# Exploring a minibinder's interface with a Lunatimonas DUF306 protein

The starting design is a helical minibinder of 91 residues, set against a DUF306 domain-containing protein from Lunatimonas. Its third helix lies across the target's strands, with helices 2 and 4 making contacts on either side. All structures and binding effects here are computed, not measured in a laboratory.

Target sequence: MTKKITVALLALGLLAYACQPDQDPPQIQSLAHTEWEVTGYLTASASAMHSSPIRYKLAFLSDSTFLLKLDANVLTGKFAYGSDGSFQILETKKTKDCCDNEYALEMEVIFKSATEFIIRQDRSTLMGDGELYLRRK

Starting binder: MSLEELLERARRVLGPFGEEDAEYVLKYLTALKRAGVERSKRYYKEIRSLVMSVGLQIVEELSEEEREEVERELREFVEEVRRFLEELAAQ

Each candidate carries one mutation to the parent, the best binder up to that point.

## Helix 3 and the binder's periphery

Problem: Weaker or stronger: what is predicted for the binder with L56F, in helix 3?

Solution: Much stronger in the model, and this candidate becomes the parent. Leucine rests against target T39, G40, M49, S51 and Y133. Phenylalanine keeps these neighbours and adds Y41 and H50, while binder V59 meets target M49. The broad aromatic ring probably fills the site more completely.

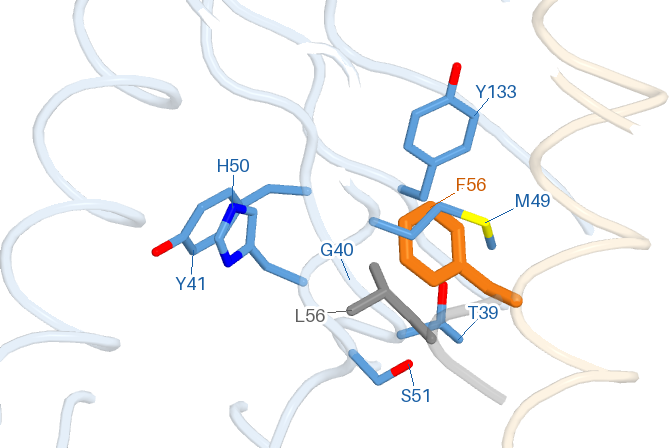
L56F, with the old side chain gray, the new one orange and target residues, including Y41, M49, H50 and Y133, blue. Each close-up shows one of several predicted models, with close polar atoms joined by dashes; the text goes by what most predictions agree on, which may be fewer bonds.

Problem: Classify R12F, in helix 1, by predicted effect: affinity-enhancing, affinity-reducing or neutral.

Solution: Affinity-enhancing, as modelled, so R12F is carried forward. Neither side chain touches the target consistently. Elsewhere, binder R39 gains contact with target D22, and binder F56 with target L42. The benefit may be indirect, since local contacts do not explain it.

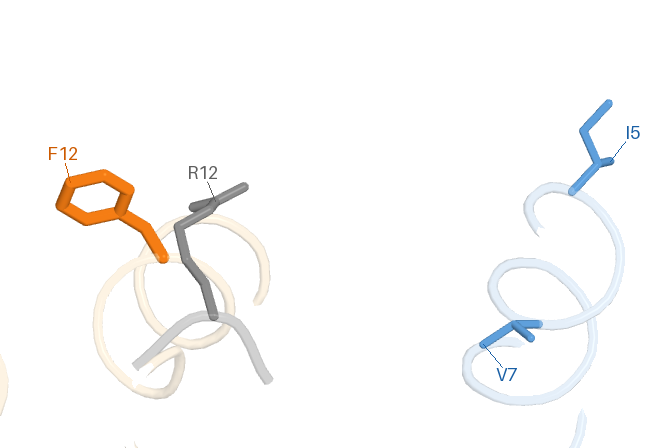
R12F, shown with target I5 and V7.

Problem: Up, down or flat: how does Q57E, in helix 3, move predicted binding?

Solution: Down, by the prediction, and the parent stays. Glutamine hydrogen-bonds to target R123, whereas glutamate forms salt bridges with R123 and R135. However, the binder shifts, its R39 losing target D22 and D24 and its F56 losing target L42. Those losses may outweigh the new charge pairs.

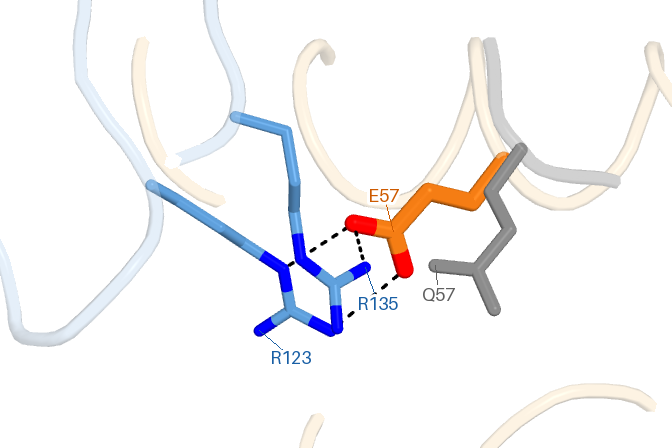
Q57E beside target R123 and R135.

Problem: Is binding expected to be weaker or stronger with R39V, in helix 3?

Solution: Weaker in the model, so arginine remains. It lies against target D22, hydrogen-bonds to that residue's backbone and forms a salt bridge with D24. Valine makes no lasting contact, and the pose changes. A short, nonpolar side chain seems poorly suited to this acidic loop.

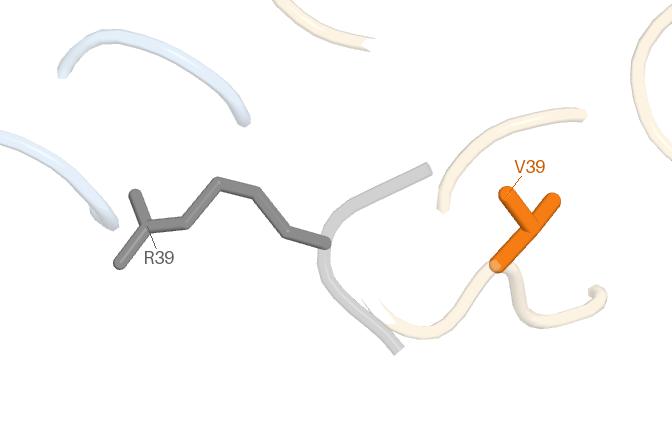
R39V, with the old binder laid onto the new pose and no target residue near enough to draw.

Problem: Classify R48N, in helix 3: does it enhance predicted affinity, reduce it or leave it alone?

Solution: It reduces predicted affinity sharply and is dropped. Arginine presses against target E131 and pairs with its charge. Asparagine offers only a hydrogen bond, the binder moves, and its R39 no longer rests on target D22. Reach and positive charge both appear useful here.

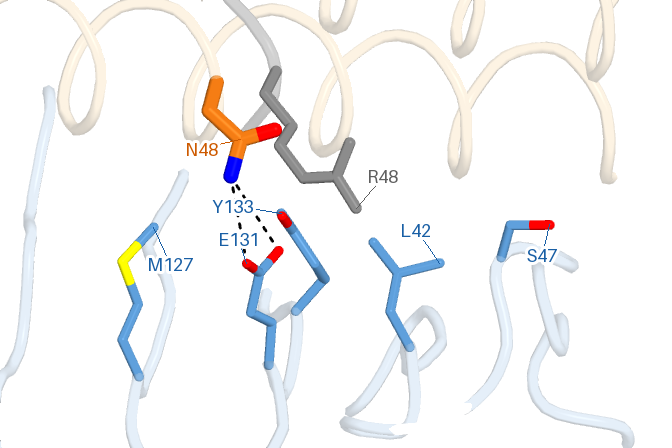
R48N among target residues including M127, E131 and Y133.

Problem: Answer with up, down or flat: what does E46R, in helix 3, do to computed binding?

Solution: Computed binding goes down, so the parent stands. Glutamate only grazes target P25 and I118. Arginine lies against D24 and I118 and forms salt bridges with D24 and E116. Binder E60 also pairs with target R135, and binder R75 bonds to the backbone of target S47. These gains do not explain the decline, though crowding of positive charge near binder R42 and K45 is one possibility.

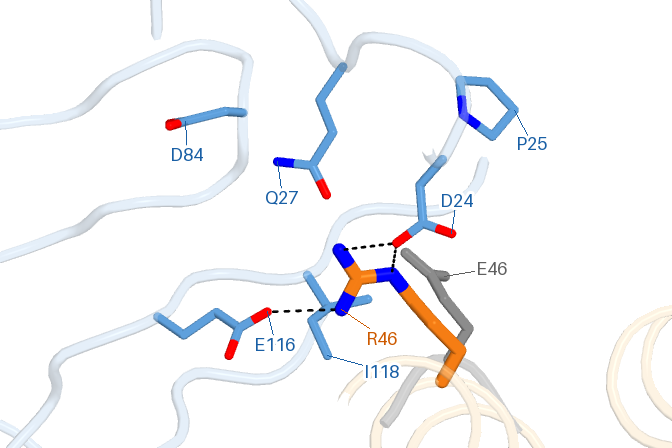
E46R near target D24, P25, E116 and I118.

## Around the target's M49 and P21 loops

Problem: Weaker or stronger: how is the binder with F56L, in helix 3, predicted to bind?

Solution: Far weaker, as modelled, so F56 stays. Returning to leucine gives up target Y41, L42 and H50. The binder repositions and gains some contacts, but its R39, M52 and V59 lose their packing against target D22, L42 and M49, respectively. This supports the value of the aromatic ring, now in a parent carrying R12F.

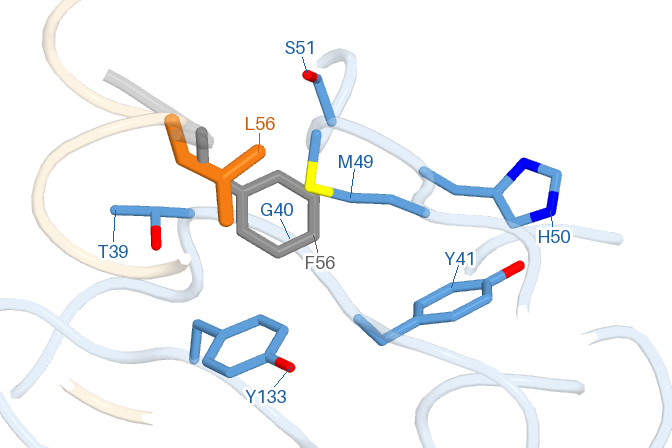
F56L among target residues including Y41, M49, H50 and Y133.

Problem: Is R75L, in helix 4, predicted to be affinity-enhancing, affinity-reducing or neutral?

Solution: Affinity-enhancing in the model, and it joins R12F/L56F in the parent. Arginine merely brushes target S47, while leucine settles against A48 and M49. Binder V54 gains target R123, although binder F56 loses target L42. Leucine plausibly makes a better match for this nonpolar stretch of loop.

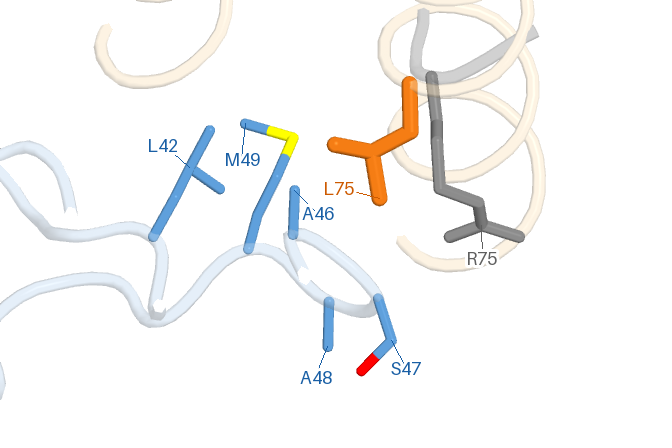
R75L beside target S47, A48 and M49.

Problem: Does Y28D, in helix 2, send predicted binding up, down or leave it flat?

Solution: Predicted binding goes steeply down, and tyrosine is retained. In the parent, its ring lies on target P21. Aspartate instead forms a salt bridge with target R120, the pose shifts, and binder V54 loses target R123. The charge pair apparently cannot replace an aromatic ring resting on proline.

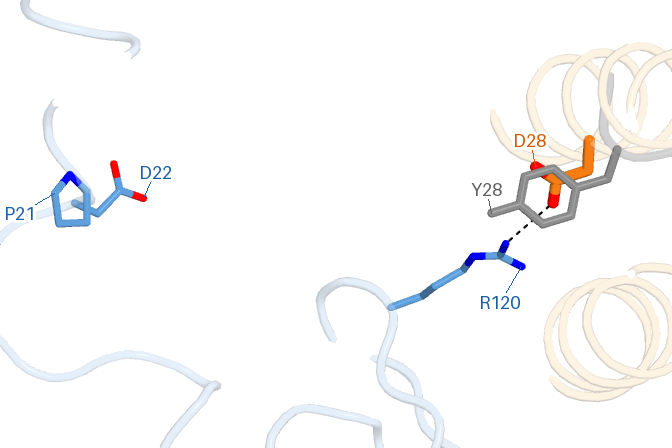
Y28D with target P21, D22 and R120.

Problem: Weaker or stronger: what is expected of the binder with G55A, in helix 3?

Solution: Much weaker, by the prediction, so glycine stays. It hardly touches target M49, whereas alanine packs against it. Meanwhile binder L74 loses that methionine, and binder V54 loses target R123. Although alanine usually favors helices, even a methyl group may be enough to disturb the fit here.

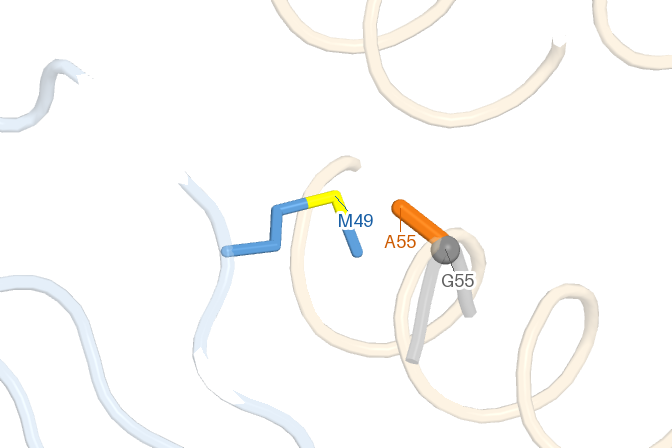
G55A next to target M49.

Problem: Classify the modelled effect of Y43T, in helix 3, as affinity-enhancing, affinity-reducing or neutral.

Solution: Strongly affinity-reducing in the model, so the candidate is set aside. Tyrosine rests on target P21, but threonine finds no steady partner, and binder V54 again loses target R123. As at binder position 28, a large ring seems to suit the proline's nonpolar surface.

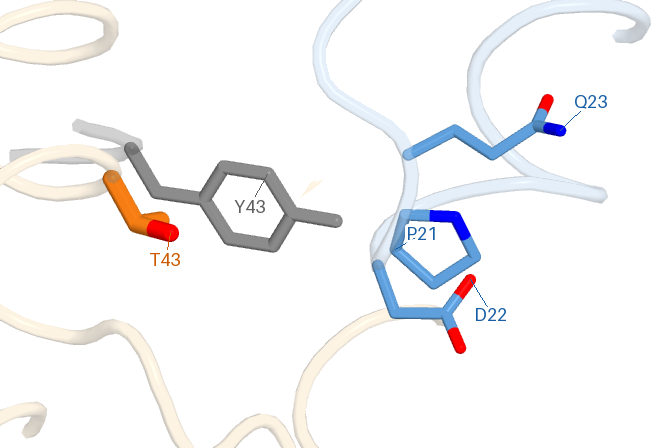
Y43T with target P21, D22 and Q23.

## Charged side chains on helices 3 and 4

Problem: Up, down or flat: how does R48K, in helix 3, affect predicted binding?

Solution: Roughly flat, as computed, and the parent keeps arginine. Lysine preserves both the packing and the salt bridge with target E131. Taken with R48N, this suggests that the position needs a long, positive side chain, and that either of these serves.

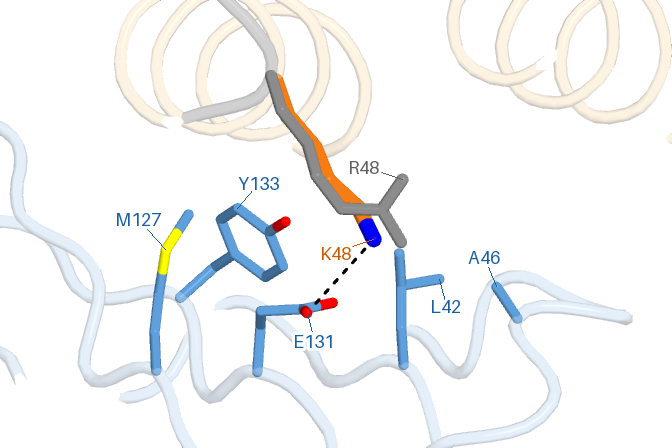
R48K near target M127, E131 and Y133.

Problem: Is the binder with E71A, in helix 4, predicted to be weaker or stronger?

Solution: Neither: predicted binding is about the same, and the parent is unchanged. Glutamate and alanine both touch target M49, so the negative charge appears to contribute little.

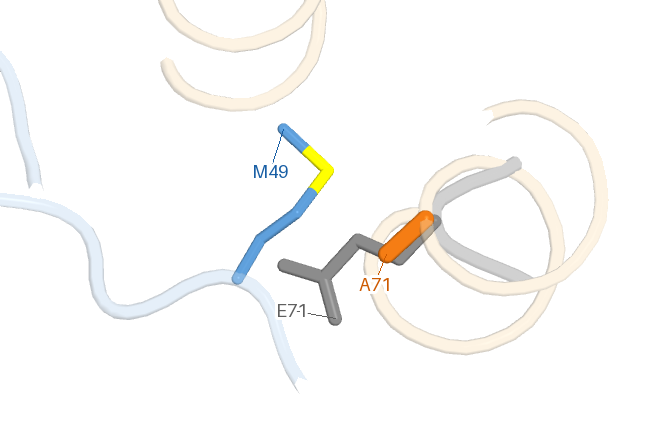
E71A beside target M49, with the old binder laid onto the new pose.

Problem: Classify E71R, at the same position, as enhancing, reducing or neutral for predicted affinity.

Solution: Affinity-reducing, as modelled, so glutamate remains. Arginine keeps the contact with target M49 and adds a hydrogen bond to S51, while binder L50 gains target R120. However, binder S53 and V54 lose target R123, and binder F56 loses target H50. Since alanine is tolerated, arginine's bulk or positive charge is a likelier cause than removal of the acid.

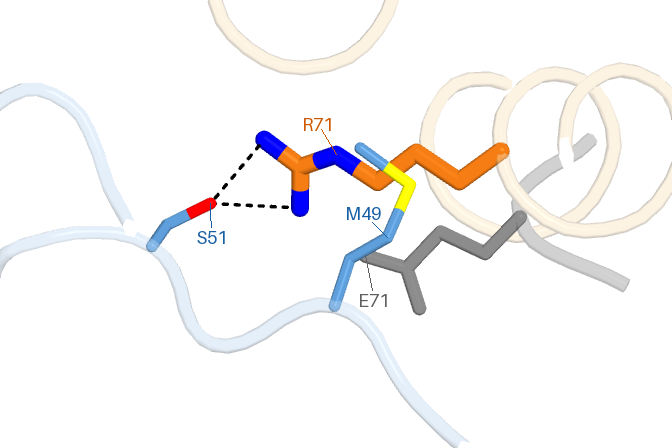
E71R with target M49 and S51.

Problem: Answer with up, down or flat: where does R42M, in helix 3, take modelled binding?

Solution: Far down in the model, and the mutation is not kept. Arginine forms a salt bridge with target D24, which methionine scarcely touches. Methionine is also long and flexible, so the missing charge is the likely cause.

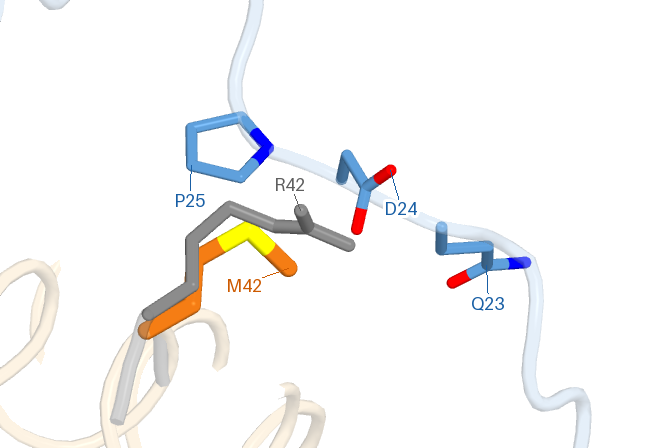
R42M near target Q23, D24 and P25.

Problem: Weaker or stronger: what is predicted for the binder with K45R, in helix 3?

Solution: Neither, by the prediction, so lysine stays. Both side chains form a salt bridge with target E116 and lie against M127. Arginine adds packing against E116, with no evident benefit.

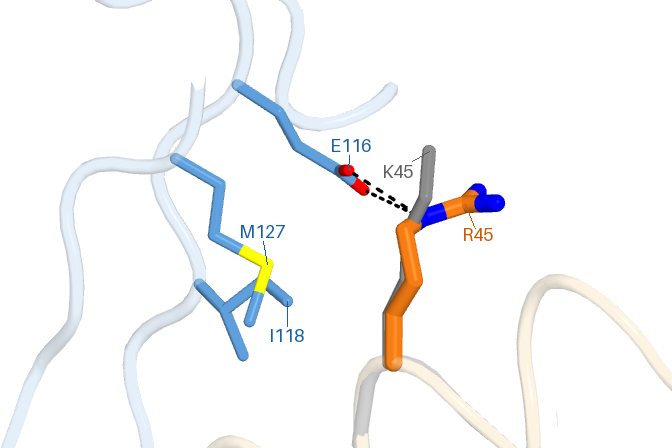
K45R with target E116, I118 and M127.

## The whole interface

The best design is R12F/L56F/R75L. It is predicted to bind far better than the starting design, and its interface is modelled with confidence.

Final binder: MSLEELLERARFVLGPFGEEDAEYVLKYLTALKRAGVERSKRYYKEIRSLVMSVGFQIVEELSEEEREEVERELLEFVEEVRRFLEELAAQ

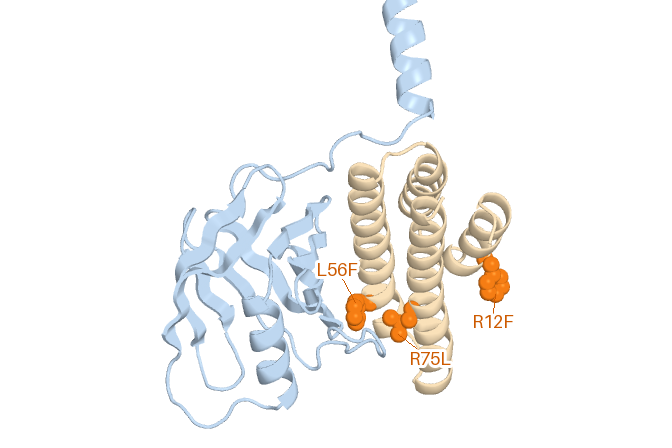
The final complex, with the target pale blue, the binder pale orange and the side chains that differ from the start as orange spheres.

The predictions favor a close nonpolar fit around target M49: phenylalanine at binder position 56, leucine at 75 and glycine at 55, where there seems to be no spare room. They also favor the rings of binder Y28 and Y43 against target P21. Phenylalanine at binder position 12 helps for reasons that remain unclear.

Opposite the target's acids, the predictions favor long, positive side chains: binder R42 for target D24, and either lysine or arginine at binder positions 45 and 48 for target E116 and E131. Arginine is preferred to valine at binder position 39, although it has no steady contact in the final model.

The changes to avoid in the binder are shrinking the interface aromatics, enlarging G55 and removing the charge at 42 or 48. Extra polar contacts are no guarantee of improvement either: Q57E, E46R, Y28D and E71R each create a salt bridge or hydrogen bond, and each lowers predicted binding.